Side-chain changes in a minibinder against a glutaredoxin-like protein

The target was a glutaredoxin-like protein from Sordariomycetidae, possibly a single domain of it: MLIRCEVPIKENCGLCTKARSVLSDVWDTRPFAFKEIDIIKPEAQGWRDLYDLDVPVIHISKAKAPEEEPKLASQALKLMHRFTPEEVKAKMDAAEKA

The starting design was a 94-residue minibinder: GSKGYRILDVLFDPKDGRAILDFIDKDGNKRTMAASYDKRKKSVTINLRMFDADPNKLGPKIVVLGYVPDSEMLPVILERFDRFYDEVERRLNQ

Predicted structure:
């Protein structure tokens, strides 16, 4: 897998449920490493402070890249709130060429 | 006078009590406002996030802590969008 998606989410989030469905559709044809970040957990404080009103967010990076960090989020390739499979694939393409 | 902004789209998540509003500001920039209603506190928290041509840039987060009467839904957010937008702009200009 060339790409990793790290996804801040929370429970009771209808948009997050839709995001999982979109990502599942993309994965079926273009597999990627996948990590959900539950922003409610204490260890995710930085992500909660940043994205509490904005989840779901997808951070898209090369699979070998360092783990995404909240303090570097302004530099990250990302999609927020709602997105289509085509938008996800376009960001995956951008991450491969970065 | 005229507000000079135009709402493009509204996405409402009733399960989370949250709304995402895409709009054009008075300068013609596409921006996004995220609003959340807390039933316990009876308050709306808003985040005026500028959505520019590069979606990898984050806009400022402006939190408005106001008491909103017991209303659960999109109509309150839409009916009061002008107030929320004006309040956020006022705070940005302080």
């Amino acid at each position: 897998m060339l790409i990793r998606c790290e996804v801040p989410i929370k429970e009771n989030c209808g948009l997050c449920t839709k995001a999982r469905s979109v990502l599942s559709d993309v994965w079926d044809t273009r597999p990627f490493a996948f990590k959900e970040i539950d922003i409610i957990k204490p260890e995710a404080q930085g992500w909660r402070d940043l994205y509490d009103l904005d989840v779901p967010v997808i951070h898209i990076s090369k699979a070998k890249a360092p783990e995404e960090e909240p303090k570097l989020a302004s530099q990250a390739l990302k999609l927020m709130h709602r997105f289509t499979p085509e938008e996800v694939k376009a960001k995956m393409d951008a991450a491969e060429k970065a | 006078g005229s507000k000079g902004y135009r709402i493009l789209d509204v996405l409402f998540d009733p399960k989370d009590g949250r709304a995402i509003l895409d709009f054009i500001d008075k300068d013609g920039n596409k921006r996004t406002m995220a609003a959340s209603y807390d039933k316990r506190k009876k308050s709306v928290t808003i985040n005026l996030r500028m959505f520019d041509a590069d979606p990898n840039k984050l806009g400022p987060k402006i939190v408005v802590l106001g008491y909103v009467p017991d209303s659960e839904m999109l109509p309150v957010i839409l009916e009061r969008f002008d107030r929320f937008y004006d309040e956020v702009e006022r705070r940005l200009n302080q």

The site included target Leu15 in a helix, the Leu53–Asp54–Val55 loop, Lys78 in a strand, and loop residues His81 and Arg82. The binder met it with several strands and their loops. All structures and binding effects here were computed and would need confirming by experiment. Each candidate carried changes to the best binder so far, the incumbent, and replaced it only if predicted to be better.

Candidate 1. In the Arg18Leu variant, predicted recognition of the target was poorer. Arg18, on the binder's second strand, had hydrogen-bonded to the backbone of target Leu53 and Val55 and rested against both, despite the like charge of target Lys10 nearby. A leucine side chain cannot donate hydrogen bonds, which may explain why the variant had no reliable placement.

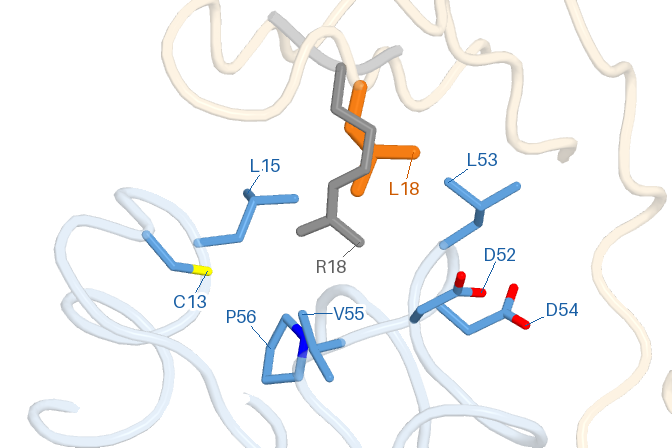
Arg18Leu near target Leu53, Asp54 and Val55, with the old side chain gray, the new one orange and target residues blue. Dashes in these pictures mark polar contacts in a single prediction; the text goes by what most predictions agree on, which may be fewer bonds.

Candidate 2. Versus the incumbent, the Lys57Ala variant was probably the weaker binder. Loop residue Lys57 had made no consistent contact with the target, yet the binding mode became uncertain with alanine there. The contacts did not explain this.

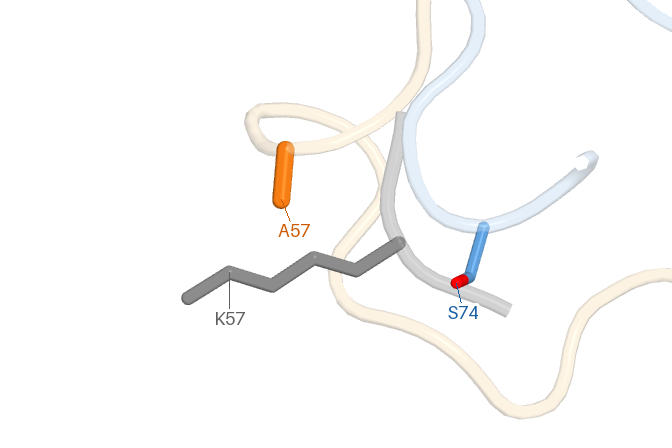
Lys57Ala near target Ser74, with the variant overlaid on the earlier pose.

Candidate 3. The binder bearing Arg18Ile/Asn56Trp underperformed the incumbent in the prediction, and could not be placed reliably. Isoleucine removed the hydrogen-bonding group of Arg18. Bulky tryptophan replaced a loop asparagine that had lain against target Leu77 and hydrogen-bonded to the backbone of target Lys78. Either change could have been responsible.

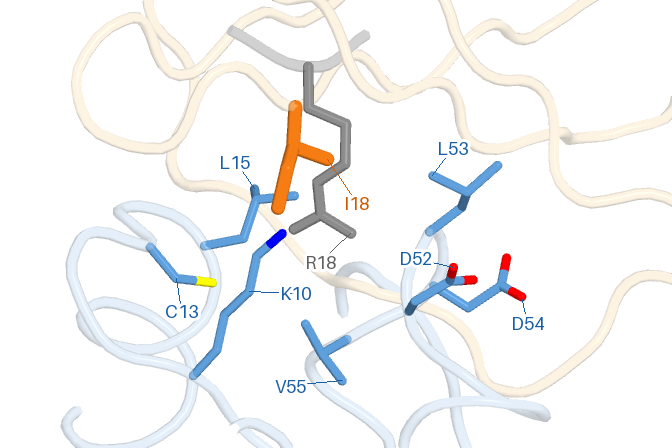
Arg18Ile near target Lys10, Leu53 and Val55, with the variant overlaid on the earlier pose.

Candidate 4. In this model, Ile20Phe/Ser36Gly appeared to leave the binder better at binding the target, and it became the incumbent. On the second strand, Ile20 had touched target His81, whereas Phe20 also reached target Leu15. Third-strand position 36 only grazed target Leu53 before and after, and binder Lys15 lost contact with target Asn12. The ring's wider nonpolar contact was a plausible cause, although it was not tested alone.

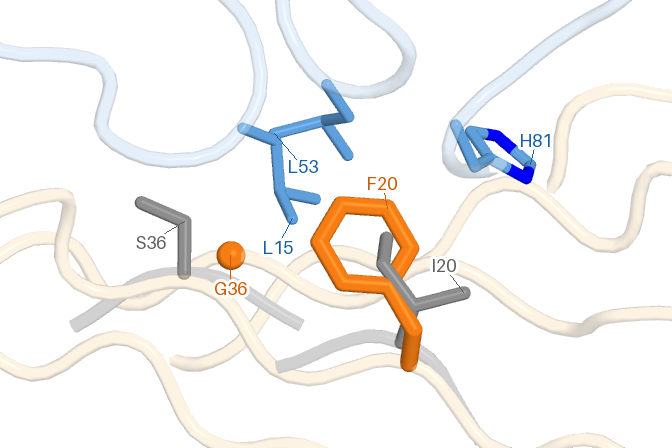
Ile20Phe/Ser36Gly with target Leu15, Leu53 and His81.

Candidate 5. In the Arg18Lys variant, predicted recognition was far poorer, and no dependable arrangement emerged. Lysine preserved the positive charge, so charge alone seemed insufficient. Bridging the backbone of target Leu53 and Val55 probably required the reach and multiple donors of arginine's guanidinium group.

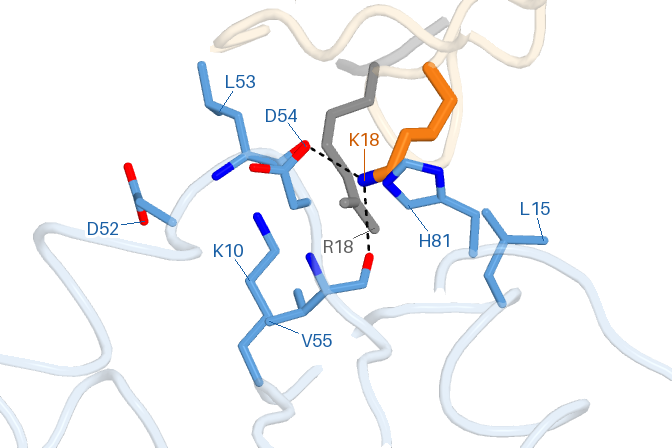
Arg18Lys near target Lys10, Leu53 and Val55.

Candidate 6. Versus the incumbent, the Asp22Glu variant was predicted to be much the weaker binder. Asp22, on the second strand, had formed a salt bridge with target Arg82. Glutamate kept the charge but added a methylene, and the docking became uncertain, suggesting that the carboxylate's exact position mattered.

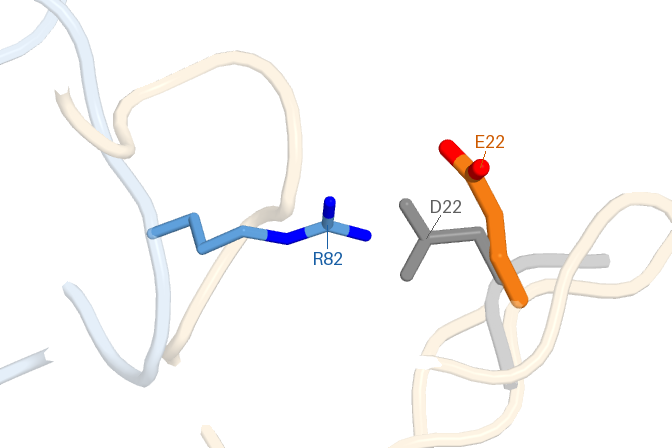
Asp22Glu beside target Arg82, with the variant overlaid on the earlier pose.

Candidate 7. The binder bearing Arg18His/Lys57Phe was predicted to underperform the incumbent. His18 kept the hydrogen bond to the target Leu53 backbone and lay against target Leu15 and His81, but lost target Val55. Lys57 had skimmed target Ser74 and Lys78, while Phe57 found no lasting partner. Binder Asp16 and Phe20 gained contacts with target Leu15 and Arg82, respectively. These apparently did not offset the losses, which included the salt bridges from binder Asp9 to target Arg82 and from binder Asp16 to target Lys10.

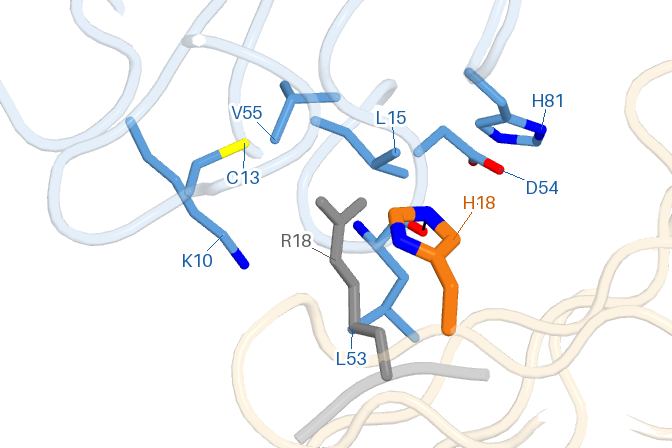
Arg18His among target Leu15, Leu53, Val55 and His81.

Candidate 8. In this model, Asn56Glu/Leu58Met appeared to leave the binder far worse at binding, with an unresolved position on the target. Asn56 had contacted target Ala76, Leu77 and Lys78. Leu58, on the fifth strand, had nestled against target Leu50, Ala73, Ser74, Lys78 and Met80. Either the added charge or the more flexible methionine may have disturbed this fit.

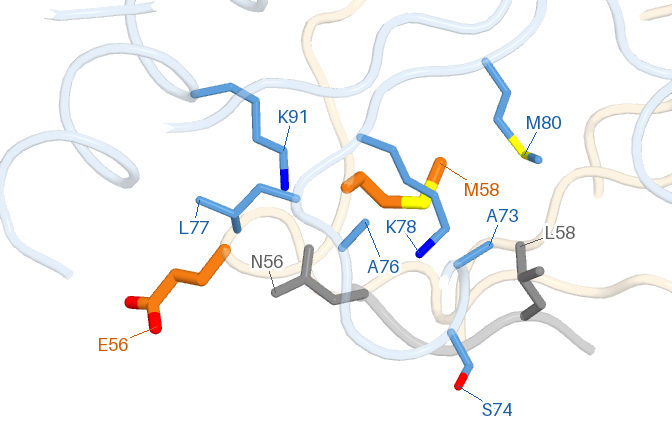
Asn56Glu/Leu58Met near target Ala73, Ser74, Leu77, Lys78 and Met80, with the variant overlaid on the earlier pose.

Candidate 9. In the Pro55Phe variant, predicted recognition was far better, and it became the incumbent. Loop residue Pro55 had lacked a regular partner, but Phe55 lay along target strand residues Lys78, Leu79 and Met80, and the binder shifted. Binder Asp54 gained a backbone hydrogen bond to target Lys78, while binder Arg49 and Phe51 settled against target Leu53 and Asp54, respectively. Binder Asp16 and Arg18 no longer engaged target Lys10, and Arg18 stopped leaning on target Leu53. The ring probably covered unused nonpolar surface, and removing proline may also have freed the loop.

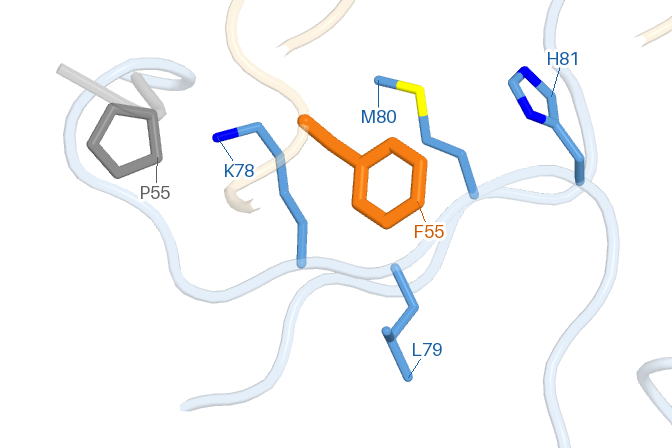
Pro55Phe against target Lys78, Leu79 and Met80, with the old binder overlaid on the new pose.

Candidate 10. Versus the incumbent, the Asp16Ala/Phe20Arg variant was probably a far weaker binder. Alanine lost the hydrogen bond from loop position 16 to the target Gly14 backbone. Arg20 kept contact with target His81 and added hydrogen bonds to it and to the target Met80 backbone, but binder Arg18 lost its bond to target Leu53. The new polar contacts seemingly did not compensate.

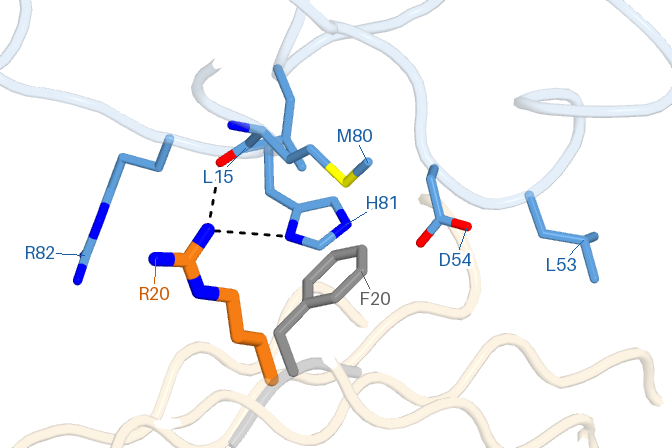
Phe20Arg near target Leu53, Met80 and His81.

Candidate 11. The binder bearing Phe20Tyr/Asn56Ser fell far short of the incumbent in the prediction, and its placement was unreliable. Tyrosine added a hydroxyl to the ring that had met target His81. Serine shortened a residue that had hydrogen-bonded to target Lys78 and the target Ser74 backbone. The two effects could not be separated.

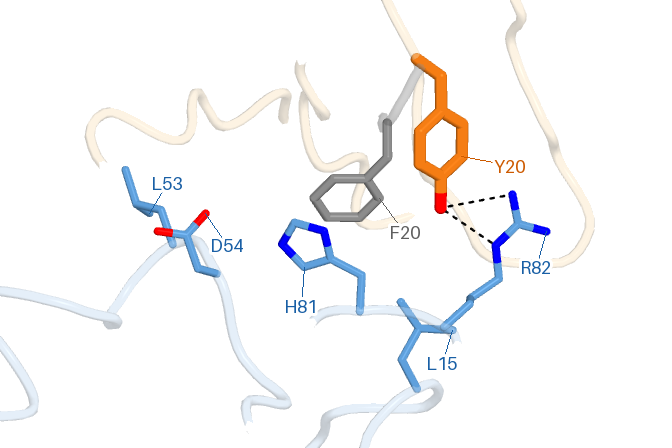
Phe20Tyr near target Leu15, His81 and Arg82.

Candidate 12. In this model, Val10Glu/Gly36Ser appeared to leave the binder better at binding, and it became the incumbent. Neither old residue had steadily engaged the target. Glu10, on the first strand, just brushed target Arg82, and the restored Ser36 brushed target Leu53. Charge attraction or a firmer strand may have helped, but such marginal contacts did not establish a cause.

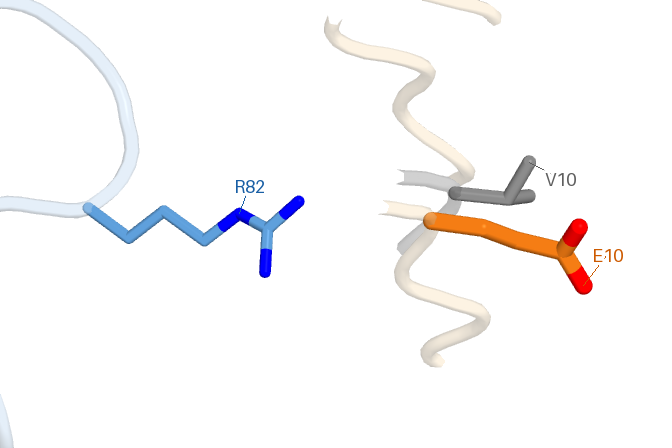
Val10Glu near target Arg82.

Candidate 13. In the Phe20Trp variant, predicted recognition was poorer. Both rings rested against target Leu15 and His81, so the contacts gave no clear explanation. The larger indole reached no new partner and may have fitted the space less well.

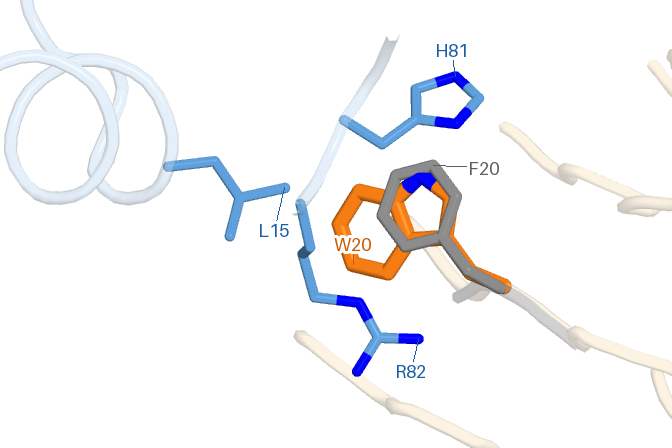
Phe20Trp with target Leu15, His81 and Arg82.

Candidate 14. Versus the incumbent, the Arg49Phe variant was probably a far weaker binder. Arg49, on the fourth strand, had formed a salt bridge with target Asp54 and a hydrogen bond to the target Leu53 backbone. Phenylalanine retained only the nonpolar contact with that leucine, implying that the polar interactions were the important ones.

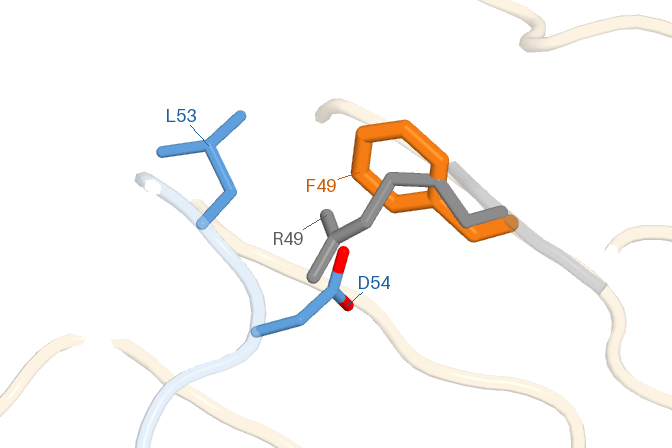
Arg49Phe beside target Leu53 and Asp54.

Candidate 15. The binder bearing Leu11Asp was predicted to perform much like the incumbent, which was retained. First-strand Leu11 had touched target Leu15 and Arg82. Asp11 gave up the leucine contact but formed a salt bridge with the arginine, which binder Phe20 now also touched. Gains and losses apparently balanced.

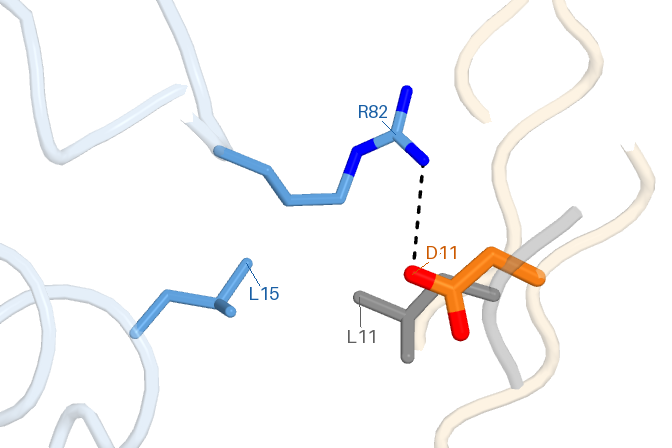
Leu11Asp with target Leu15 and Arg82.

Candidate 16. In this model, Ala34Gln/Phe55Leu appeared to leave the binder far worse at binding. Third-strand Ala34 had only skimmed target Asp54 and His81. Gln34 hydrogen-bonded to both and to the target Leu53 backbone, while binder Arg49 lost its own bond to that backbone. Leu55 touched the same target residues as Phe55. Competition from glutamine or leucine's smaller surface could have caused the decline.

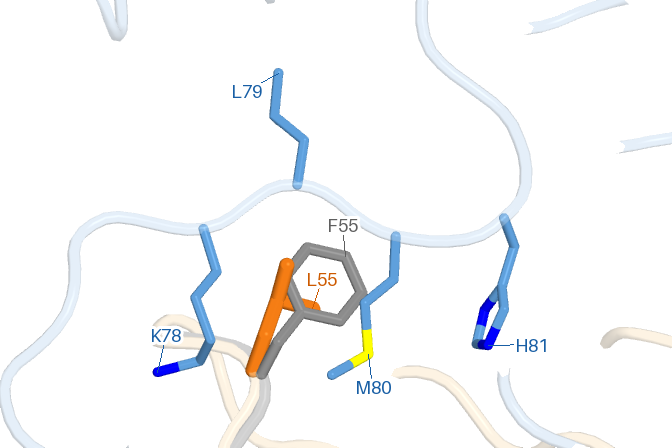
Phe55Leu against target Lys78, Leu79 and Met80.

Candidate 17. In the Asp9Gly/Arg18Glu variant, predicted recognition was far poorer, with no trustworthy binding mode. Glycine removed the first-strand carboxylate that had paired with target Arg82. Glutamate could not replace arginine as a donor to the backbone of target Leu53 and Val55. Both losses may have contributed.

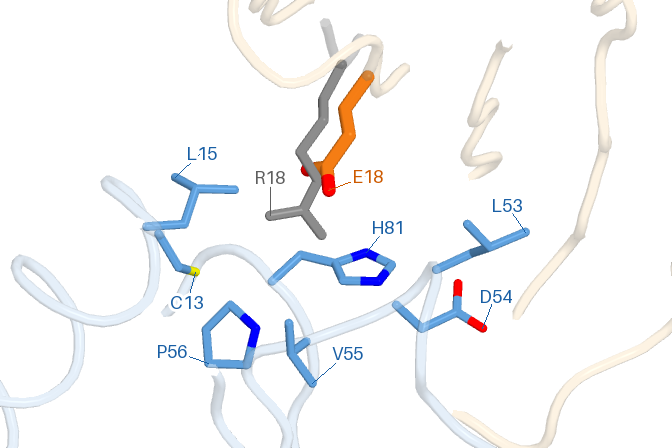
Arg18Glu near target Leu53, Asp54 and Val55.

Candidate 18. Versus the incumbent, the Arg18Leu/Phe55Leu variant was probably a far weaker binder. Leu18 traded the hydrogen bonds to target Leu53 and Val55 for contact with target Leu15, which binder Leu11 no longer reached. Leu55 again lay along target Lys78, Leu79 and Met80. Arg18Leu had been unfavorable alone, so the share due to Phe55Leu remained unknown.

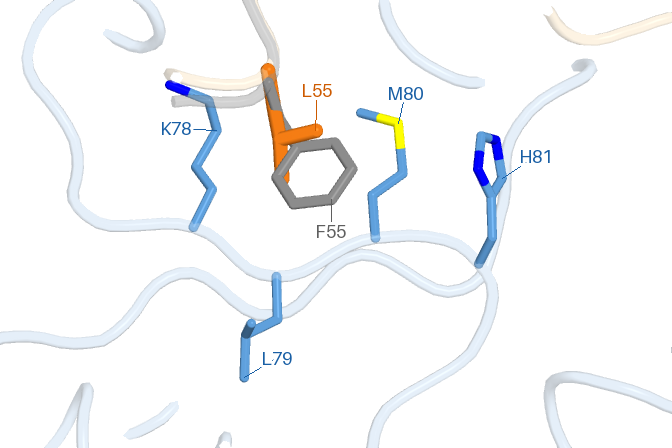
Phe55Leu beside target Lys78, Leu79, Met80 and His81.

The best design was candidate 12, which carried Val10Glu/Ile20Phe/Pro55Phe relative to the start. It was predicted to bind far better than the starting design, through a confidently modelled interface: GSKGYRILDELFDPKDGRAFLDFIDKDGNKRTMAASYDKRKKSVTINLRMFDADFNKLGPKIVVLGYVPDSEMLPVILERFDRFYDEVERRLNQ

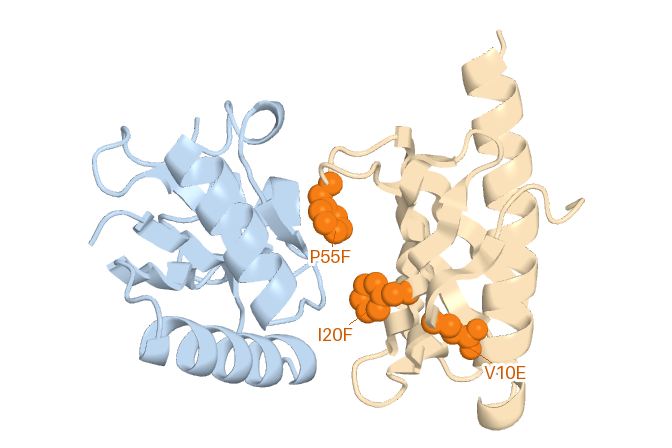
The final complex, with the target pale blue, the binder pale orange and side chains that differ from the start as orange spheres.

The predictions favored arginine at binder positions 18 and 49, serving the backbone of target Leu53 and Val55 and the carboxylate of target Asp54. They favored acids around target Arg82, with Asp9 and the closely fitted Asp22 forming salt bridges; position 11 accepted leucine or aspartate. Phenylalanine was preferred at position 55, along target Lys78 to Met80, and at position 20, against target Leu15 and His81. Binder Asp16 and Asn56 supplied further hydrogen bonds, although neither was changed alone. The predictions argued against replacing either arginine, lengthening Asp22, enlarging Phe20, trimming Lys57 to alanine, or adding hydrogen bonds at the expense of those the arginines already made.